Target, a bacterial diadenosine tetraphosphate (Ap4A) hydrolase: MKKKECIFCLKKENEFVLENKLAAAFWDAHPVSKGHLLIITKEHKDNFFELDDAEVLAINSLLRAGKKMLLKKYQPAGFNIGINVGKTAGQTVMHCHIHLIPRYLGDVPDPRGGIRKMLPAAHK

Starting binder, a nanobody: QLQLVESGGGLVQAGGSMRLSCAASRNIDEYNFGWHRQAPGKQRELVAKISRVAALYADSVKGRFTISRDNTKNTVYLQMNSLKVEDTAVYYCAAINFFTRKEYWGQGTQVTVSS

In silico complex, binder last:
Amino acid sequence: MKKKECIFCLKKENEFVLENKLAAAFWDAHPVSKGHLLIITKEHKDNFFELDDAEVLAINSLLRAGKKMLLKKYQPAGFNIGINVGKTAGQTVMHCHIHLIPRYLGDVPDPRGGIRKMLPAAHK
Amino acid sequence: QLQLVESGGGLVQAGGSMRLSCAASRNIDEYNFGWHRQAPGKQRELVAKISRVAALYADSVKGRFTISRDNTKNTVYLQMNSLKVEDTAVYYCAAINFFTRKEYWGQGTQVTVSS
């Protein structure tokens, strides 16, 4: 089911980079790295934990295809894959979306910790 | 600029088969493709589309039509089986570069299905 006020439900087919029956991928409008993709379910589901197994598999297929495509085009050295679930975790569009973020050597001074850095340590 | 040339159209009897080809003027690795058709007096409609991952079909052609791509030949195909008079239309190949989102269209090929 699609909701007419949801910006991800309103995505047009010409915006899709990758697509299968239940899922689609498109370029993030505010990329944090070259090749930053968003992967969504075609049906409106608020977050990842509302997906059925078929939708999870459809997303995984596009994650694997996206990785392969990005490796060929941009030769990233790694990836971060992440999902924000709920407003407290930073979800701003309440339509399930998965970030596929290519990473490149030297893109930050110290990449150690990765996703753990989303909660920065207290200063002293 | 990408150029697309469709071929393979013509006259066929109902129940018959036909294969359309869409030859691209350059490497197609960065493109998603679709076949559209336009019957006389009707709006152009999507028939089939193909990305690197999957092929998707309009309900009216599911089980009868197959879209495929051969990146080594820079060619996209539409295999049409069990043809019906309703399939009579001009068929257009379309491509979208998924990095720039620019669209390209062929000139079309006529498919006529006789009863």
């Amino acid at each position: 089911m699609k909701k007419k006020e949801c910006i991800f439900c309103l995505k047009k087919e010409n915006e899709f980079v990758l697509e299968n029956k239940l899922a689609a991928a498109f370029w993030d409008a505010h990329p944090v790295s070259k090749g930053h993709l968003l992967i969504i379910t075609k049906e409106h589901k608020d977050n990842f934990f509302e997906l059925d197994d078929a939708e999870v598999l459809a997303i995984n297929s596009l994650l694997r295809a996206g990785k392969k495509m990005l490796l060929k085009k941009y030769q990233p050295a790694g990836f971060n894959i992440g999902i924000n679930v709920g407003k407290t975790a930073g979800q701003t569009v309440m339509h399930c979306h998965i970030h596929l973020i290519p990473r490149y050597l030297g893109d930050v001074p110290d990449p150690r910790g990765g996703i753990r850095k989303m909660l920065p340590a207290a200063h002293k | 600029q990408l150029q697309l040339v469709e071929s393979g159209g013509g006259l066929v009897q109902a129940g018959g088969s036909m294969r359309l080809s869409c030859a691209a003027s350059r490497n197609i690795d960065e493109y998603n493709f679709g076949w559209h058709r336009q019957a006389p007096g009707k709006q152009r409609e999507l028939v089939a589309k193909i990305s690197r991952v999957a092929a998707l079909y309009a309900d009216s052609v599911k089980g009868r039509f197959t879209i495929s791509r051969d990146n080594t030949k820079n060619t996209v195909y539409l295999q049409m089986n069990s043809l019906k008079v309703e399939d009579t239309a001009v068929y257009y190949c379309a491509a979208i570069n998924f990095f720039t989102r620019k669209e390209y269209w062929g000139q079309g090929t006529q498919v006529t299905v006789s009863s």

The target's site has an acidic side (Glu13, Glu15, Glu19), a hydrophobic patch (Val17, Leu18, Trp27, Leu62, Met69) and a helix bearing Lys72 and Lys73. Numbering runs sequentially along each chain, not by an antibody scheme. Every structure is modelled, and every verdict on binding is computed from that model rather than measured. Each step is compared with the working design, the best variant so far.

## Step 1: S51D and R101G

Q: The binder's Ser51 (CDR2) hydrogen-bonds to the backbone of target Glu19, and its Arg101 (CDR3) forms a salt bridge with target Glu15. Is the S51D/R101G variant a stronger or weaker binder than the start?

A: Much weaker, by prediction, so neither replacement is kept. No reliable complex emerges. Aspartate may repel Glu19 while glycine gives up the salt bridge, but their effects cannot be separated.

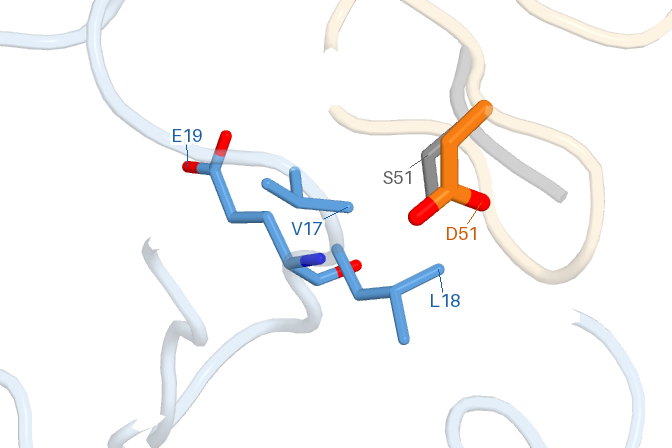
S51D overlaid on the earlier pose near target Val17, Leu18 and Glu19, with the old side chain gray, the new one orange and target residues blue. The close-ups each come from a single predicted structure, whose polar contacts are dashed; the text goes by what most predictions agree on, which may be fewer bonds.

## Step 2: V53F and F98E

Q: Binder Val53 (CDR2) rests against target Leu62. Binder Phe98 (CDR3) touches target Val17 and Met69, and its backbone hydrogen-bonds to target Trp27. Does the V53F/F98E variant bind more tightly?

A: No, it is predicted to bind far less tightly and is dropped. Its placement is uncertain. Glutamate probably pays for bringing a charge into a hydrophobic patch, and phenylalanine may crowd position 53.

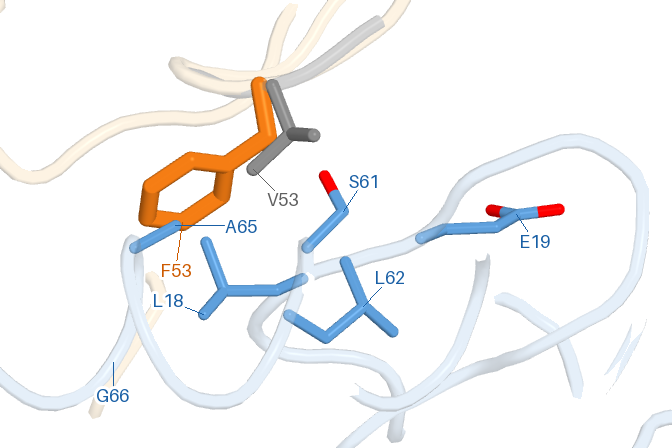
V53F overlaid on the earlier pose near target Leu18, Leu62 and Ala65.

## Step 3: F99Y

Q: Binder Phe99 (CDR3) lies against target Trp27, Lys73 and Tyr74. Is F99Y a good or bad idea for binding?

A: Neither, really. Predicted binding holds steady, and Phe99 stays. Tyrosine still meets Trp27 and Lys73, though not Tyr74, suggesting that the shared ring does the work and the hydroxyl adds little.

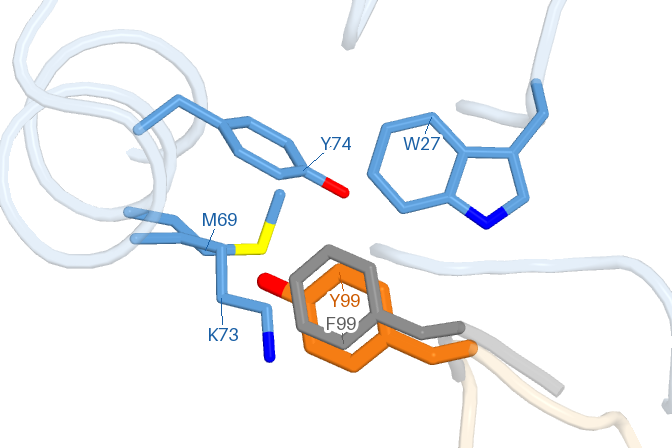
F99Y with target Trp27, Met69, Lys73 and Tyr74.

## Step 4: E30D and R101G

Q: Binder Glu30 (CDR1) and Arg101 form salt bridges with target Lys73 and Glu15, respectively. If we swap in E30D and R101G, does the binder hold on any differently?

A: Yes, it loses much of its predicted hold and is set aside. The model finds no convincing pose. R101G, shared with step 1, is a suspect, although the shorter aspartate may also struggle to reach Lys73.

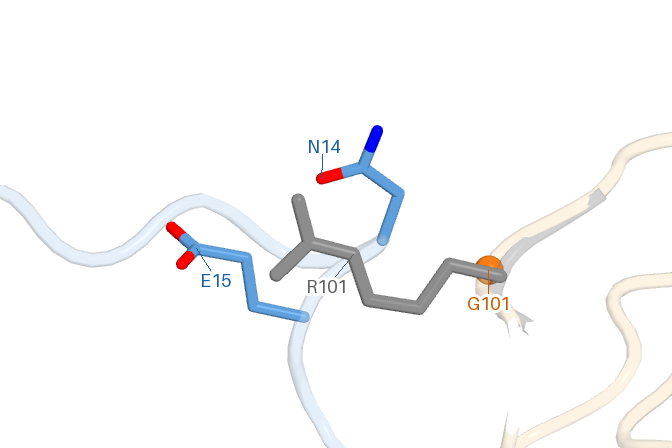
R101G overlaid on the earlier pose near target Asn14 and Glu15.

## Step 5: A54K

Q: Binder Ala54 (CDR2) touches Asn20 in a target loop. In which direction does A54K shift affinity?

A: Sharply downward, by prediction, so alanine stays. This replacement alone leaves the binder without a dependable pose. A long, charged side chain probably fits poorly where a methyl group sits against the loop.

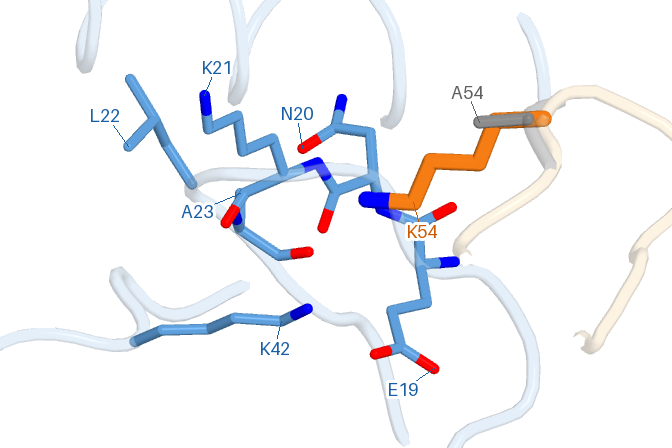
A54K overlaid on the earlier pose near target Asn20, Lys21 and Lys42.

## Step 6: K49R and S51T

Q: Binder Lys49 (CDR2) forms salt bridges with target Glu13 and Glu19, and binder Ser51 bonds to the latter's backbone. If I introduce K49R and S51T, does binding go down?

A: No, predicted binding goes up, and this becomes the working design. Arg49 lies against both glutamates and keeps the Glu19 salt bridge, despite approaching the like charge of target Lys42. Thr51 retains the backbone bond, while binder Leu56 loses touch with target Lys21. Arginine's broad guanidinium group may cover the acidic patch better, but either replacement could supply the gain.

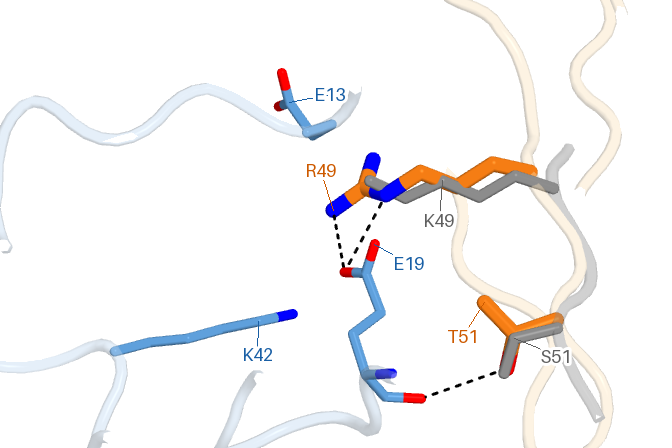
K49R and S51T with target Glu13, Glu19 and Lys42.

## Step 7: R52K and F99Y

Q: Binder Arg52 (CDR2) sits near the like-charged target Lys72, and binder Phe99 now touches target Trp27, Met69, Lys73 and Tyr74. Is the R52K/F99Y variant stronger or weaker?

A: Neither. It is predicted to be about on par, and the working design stands. Lys52 leaves the two positive charges close together, and Tyr99 keeps the ring's contacts except Met69. Both replacements appear to preserve the relevant chemistry.

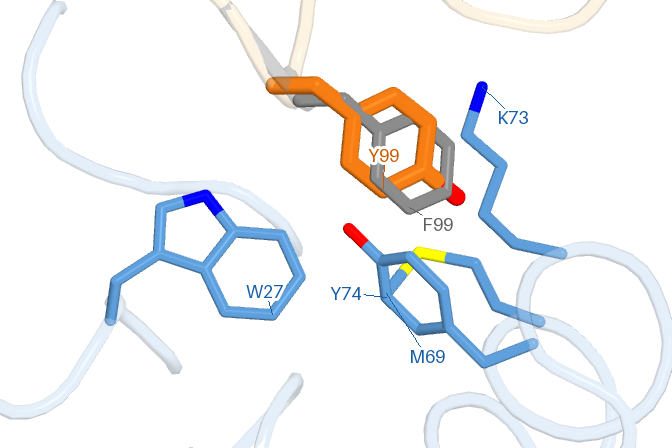
F99Y beside target Trp27, Met69, Lys73 and Tyr74.

## Step 8: A54P and F99V

Q: Binder Ala54 meets target Asn20, and binder Phe99 nestles among target Trp27, Met69, Lys73 and Tyr74. Does the A54P/F99V variant bind more tightly?

A: No, far less tightly in the prediction, and both replacements are discarded. No trustworthy pose is available. Valine is probably too short to span the ring's contacts, and proline may distort CDR2.

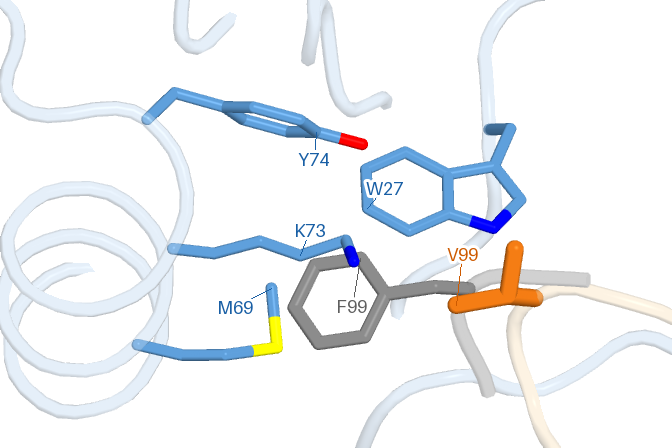
F99V with target Trp27, Met69, Lys73 and Tyr74.

## Step 9: R52Y and I96Y

Q: Binder Arg52 remains near target Lys72, and binder Ile96 (CDR3) leans on target Asn14. Is R52Y with I96Y a good or bad idea?

A: A bad one by prediction: binding drops steeply, and the pair is rejected. Tyr52 touches target Lys68, but Tyr96 finds no lasting partner. Packing against target Glu19 passes from binder Arg49 to Thr51. A bulky ring at 96 may shift the interface enough to outweigh any relief of repulsion at 52.

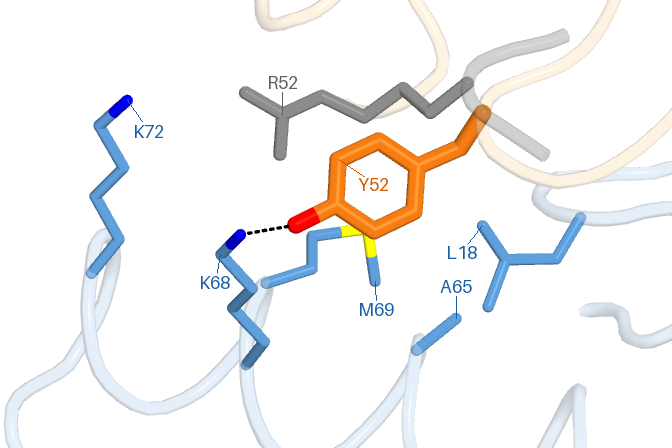
R52Y with target Lys68, Met69 and Lys72.

## Step 10: F98I

Q: Binder Phe98 contacts target Val17 and Met69, with a backbone hydrogen bond to target Trp27. If we swap in F98I, does the binder hold on any differently?

A: Yes, it is predicted to hold on better, and Ile98 joins the working design. It keeps the Val17 contact and Trp27 bond. Binder Arg52 takes over the Met69 contact and is no longer close to target Lys72, though binder Thr51 loses its backbone bond to target Glu19. The smaller hydrophobic side chain plausibly makes room for Arg52 to settle more favorably.

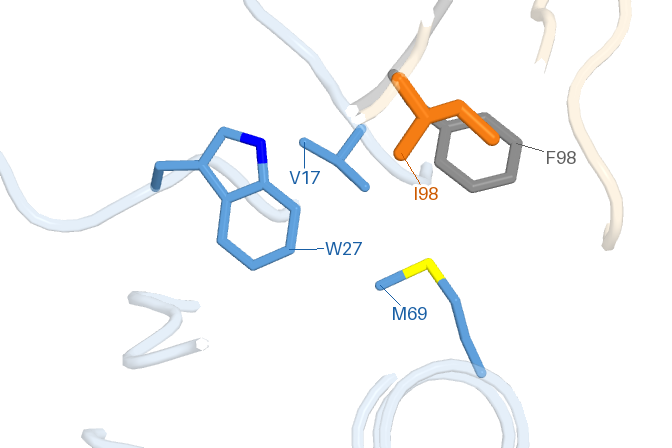
F98I with target Val17, Trp27 and Met69.

## Step 11: A54I

Q: Binder Ala54 still rests on target Asn20. Which way does A54I move affinity?

A: Downward; predicted affinity falls a long way, so Ala54 remains. Ile54 touches target Asn20 and Lys21, but binder Leu56 loses its own Asn20 contact. Together with A54K, this suggests that the position has little room, whether the side chain is charged or hydrophobic.

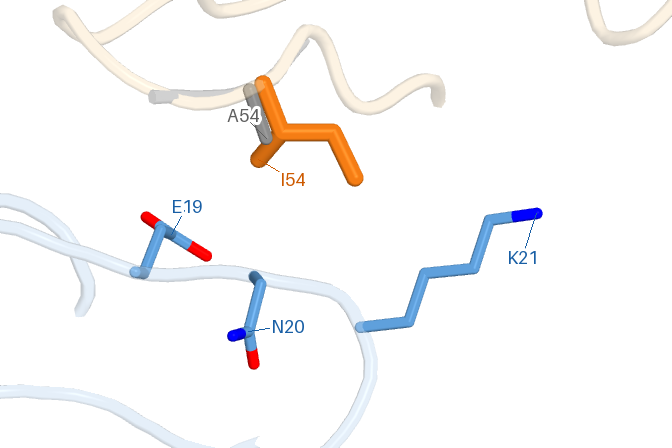
A54I with target Glu19, Asn20 and Lys21.

## Step 12: R49K and R101M

Q: Binder Arg49 engages target Glu13 and Glu19. Binder Arg101 now lies along target Glu15 and hydrogen-bonds to the target backbone at Asn14 and Glu15. If I introduce R49K and R101M, does binding go down?

A: Yes, predicted binding drops greatly, and both arginines stay. The variant cannot be placed with confidence. Methionine's side chain cannot donate arginine's hydrogen bonds, and lysine may surrender some of step 6's gain.

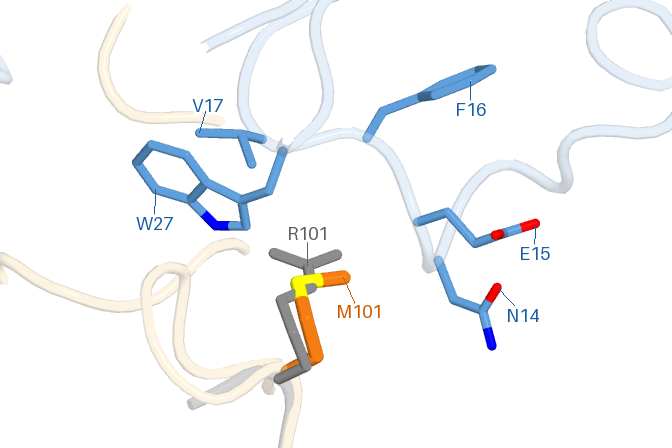
R101M overlaid on the earlier pose near target Asn14, Glu15 and Trp27.

## Step 13: D29E and T51N

Q: Binder Asp29 (CDR1) forms a salt bridge with target Lys72, and binder Thr51 now rests on target Leu18. Is the D29E/T51N variant stronger or weaker?

A: Stronger, by prediction, and both replacements carry forward. Glu29 keeps the salt bridge, while Asn51 touches Leu18 and restores the hydrogen bond to the backbone of target Glu19. Extra reach may help at either position, so neither earns sole credit.

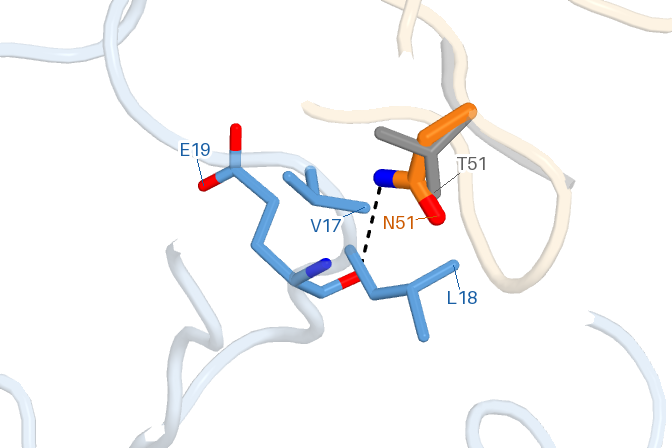
T51N with target Val17, Leu18 and Glu19.

## Step 14: N32M and I96Q

Q: Binder Asn32 (CDR1) hydrogen-bonds to the target backbone at Phe16 and Val17, and binder Ile96 touches target Asn14. Does the N32M/I96Q variant bind more tightly?

A: No, it is expected to bind much less tightly and is not kept. The model settles on no clear arrangement. Losing the amide that grips the backbone is a likely cause, though a more polar residue at 96 may contribute.

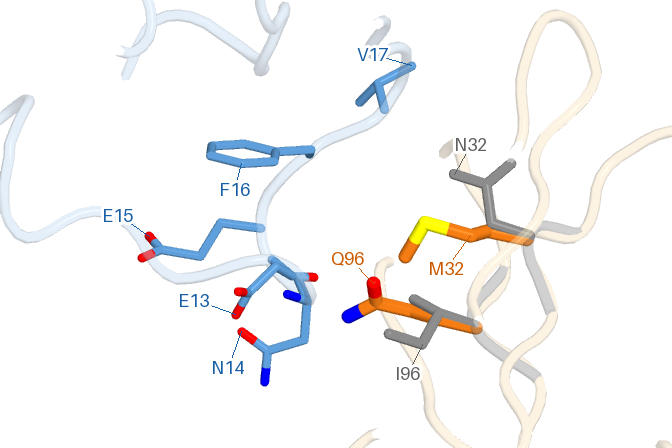
N32M and I96Q overlaid on the earlier pose near target Asn14, Phe16 and Val17.

## Step 15: E30Y and R101L

Q: Binder Glu30 pairs with target Lys73. Binder Arg101 bonds to the target backbone at Asn14 and Glu15 and now also touches target Trp27. Is E30Y with R101L a good or bad idea?

A: Bad, according to the model: binding falls heavily, and the working design is unchanged. With the pose unresolved, we can only infer that packing by uncharged side chains fails to replace the salt bridge and hydrogen bonds.

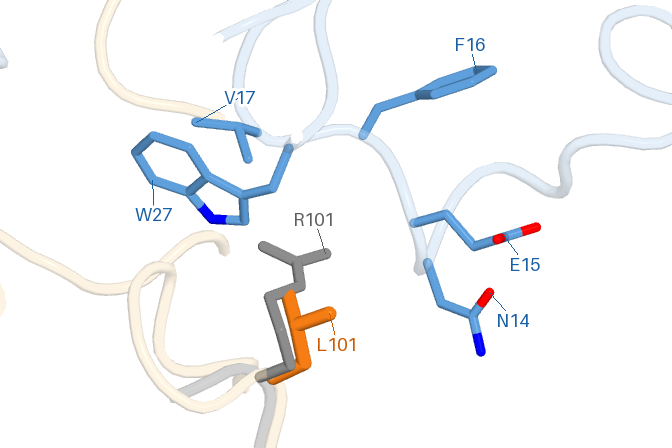
R101L overlaid on the earlier pose near target Asn14, Glu15 and Trp27.

## Step 16: R49K and R101G

Q: Binder Arg49 covers target Glu13 and Glu19, while binder Arg101 contacts target Asn14, Glu15 and Trp27. If we swap in R49K and R101G, does the hold change?

A: Yes, the predicted hold is far weaker, so neither is adopted. Lys49 forms salt bridges with Glu13 and Glu19, but Gly101 makes no consistent contact, and binder framework residue Leu46 loses its contact with Glu13. Since lysine still engages the target, the missing Arg101 side chain is probably the larger cost.

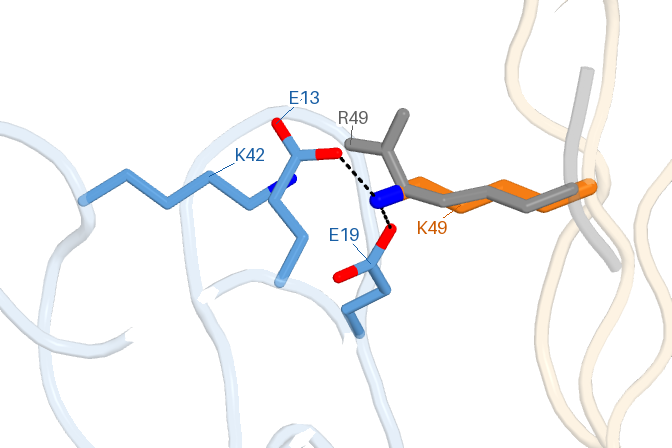
R49K with target Glu13, Glu19 and Lys42.

## Step 17: E29D and R49D

Q: Binder Glu29 pairs with target Lys72, and binder Arg49 with target Glu19 beside Glu13. If I introduce E29D and R49D, does binding go down?

A: Yes, computed binding drops sharply, and the variant is dropped. It has no reliable pose. Asp29 is tolerated in earlier designs, so the likelier cause is Asp49 facing the target's glutamates with a like charge.

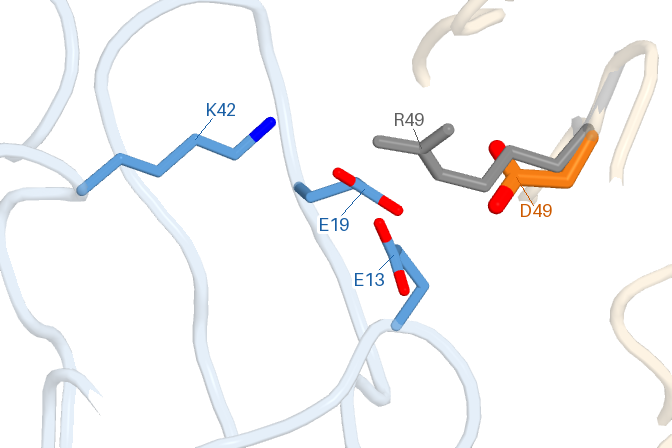
R49D overlaid on the earlier pose near target Glu13, Glu19 and Lys42.

## The best design and what the target wants

The step 13 variant ranks highest. It carries D29E, K49R, S51N and F98I, and its predicted binding is far better than the start's, with a confidently modelled interface.

Final sequence: QLQLVESGGGLVQAGGSMRLSCAASRNIEEYNFGWHRQAPGKQRELVARINRVAALYADSVKGRFTISRDNTKNTVYLQMNSLKVEDTAVYYCAAINIFTRKEYWGQGTQVTVSS

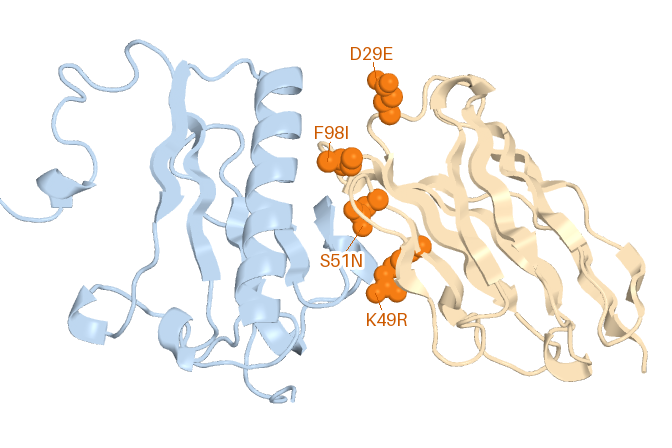
The whole final complex, with the target pale blue, the binder pale orange and side chains that differ from the start as orange spheres.

The predictions favor a binder that complements the target's charges: Glu29 and Glu30 facing target Lys72 and Lys73, and Arg49 and Arg101 on the acidic side. They also favor side chains that hydrogen-bond to the target's backbone, as binder Asn32, Asn51 and Arg101 do. Over the hydrophobic patch, they favor compact Val53 and Ile98 beside an aromatic ring at 99, either phenylalanine or tyrosine. Binder Ile96 covers target Asn14, and a small Ala54 suits the loop at target Asn20.

The clearest predicted warning is against enlarging binder position 54. The models also disfavor acids at 49, 51 or 98, large rings at 53 or 96, and the loss of Asn32, Arg101 or the ring at 99, although these lessons rest on paired replacements and are less certain individually.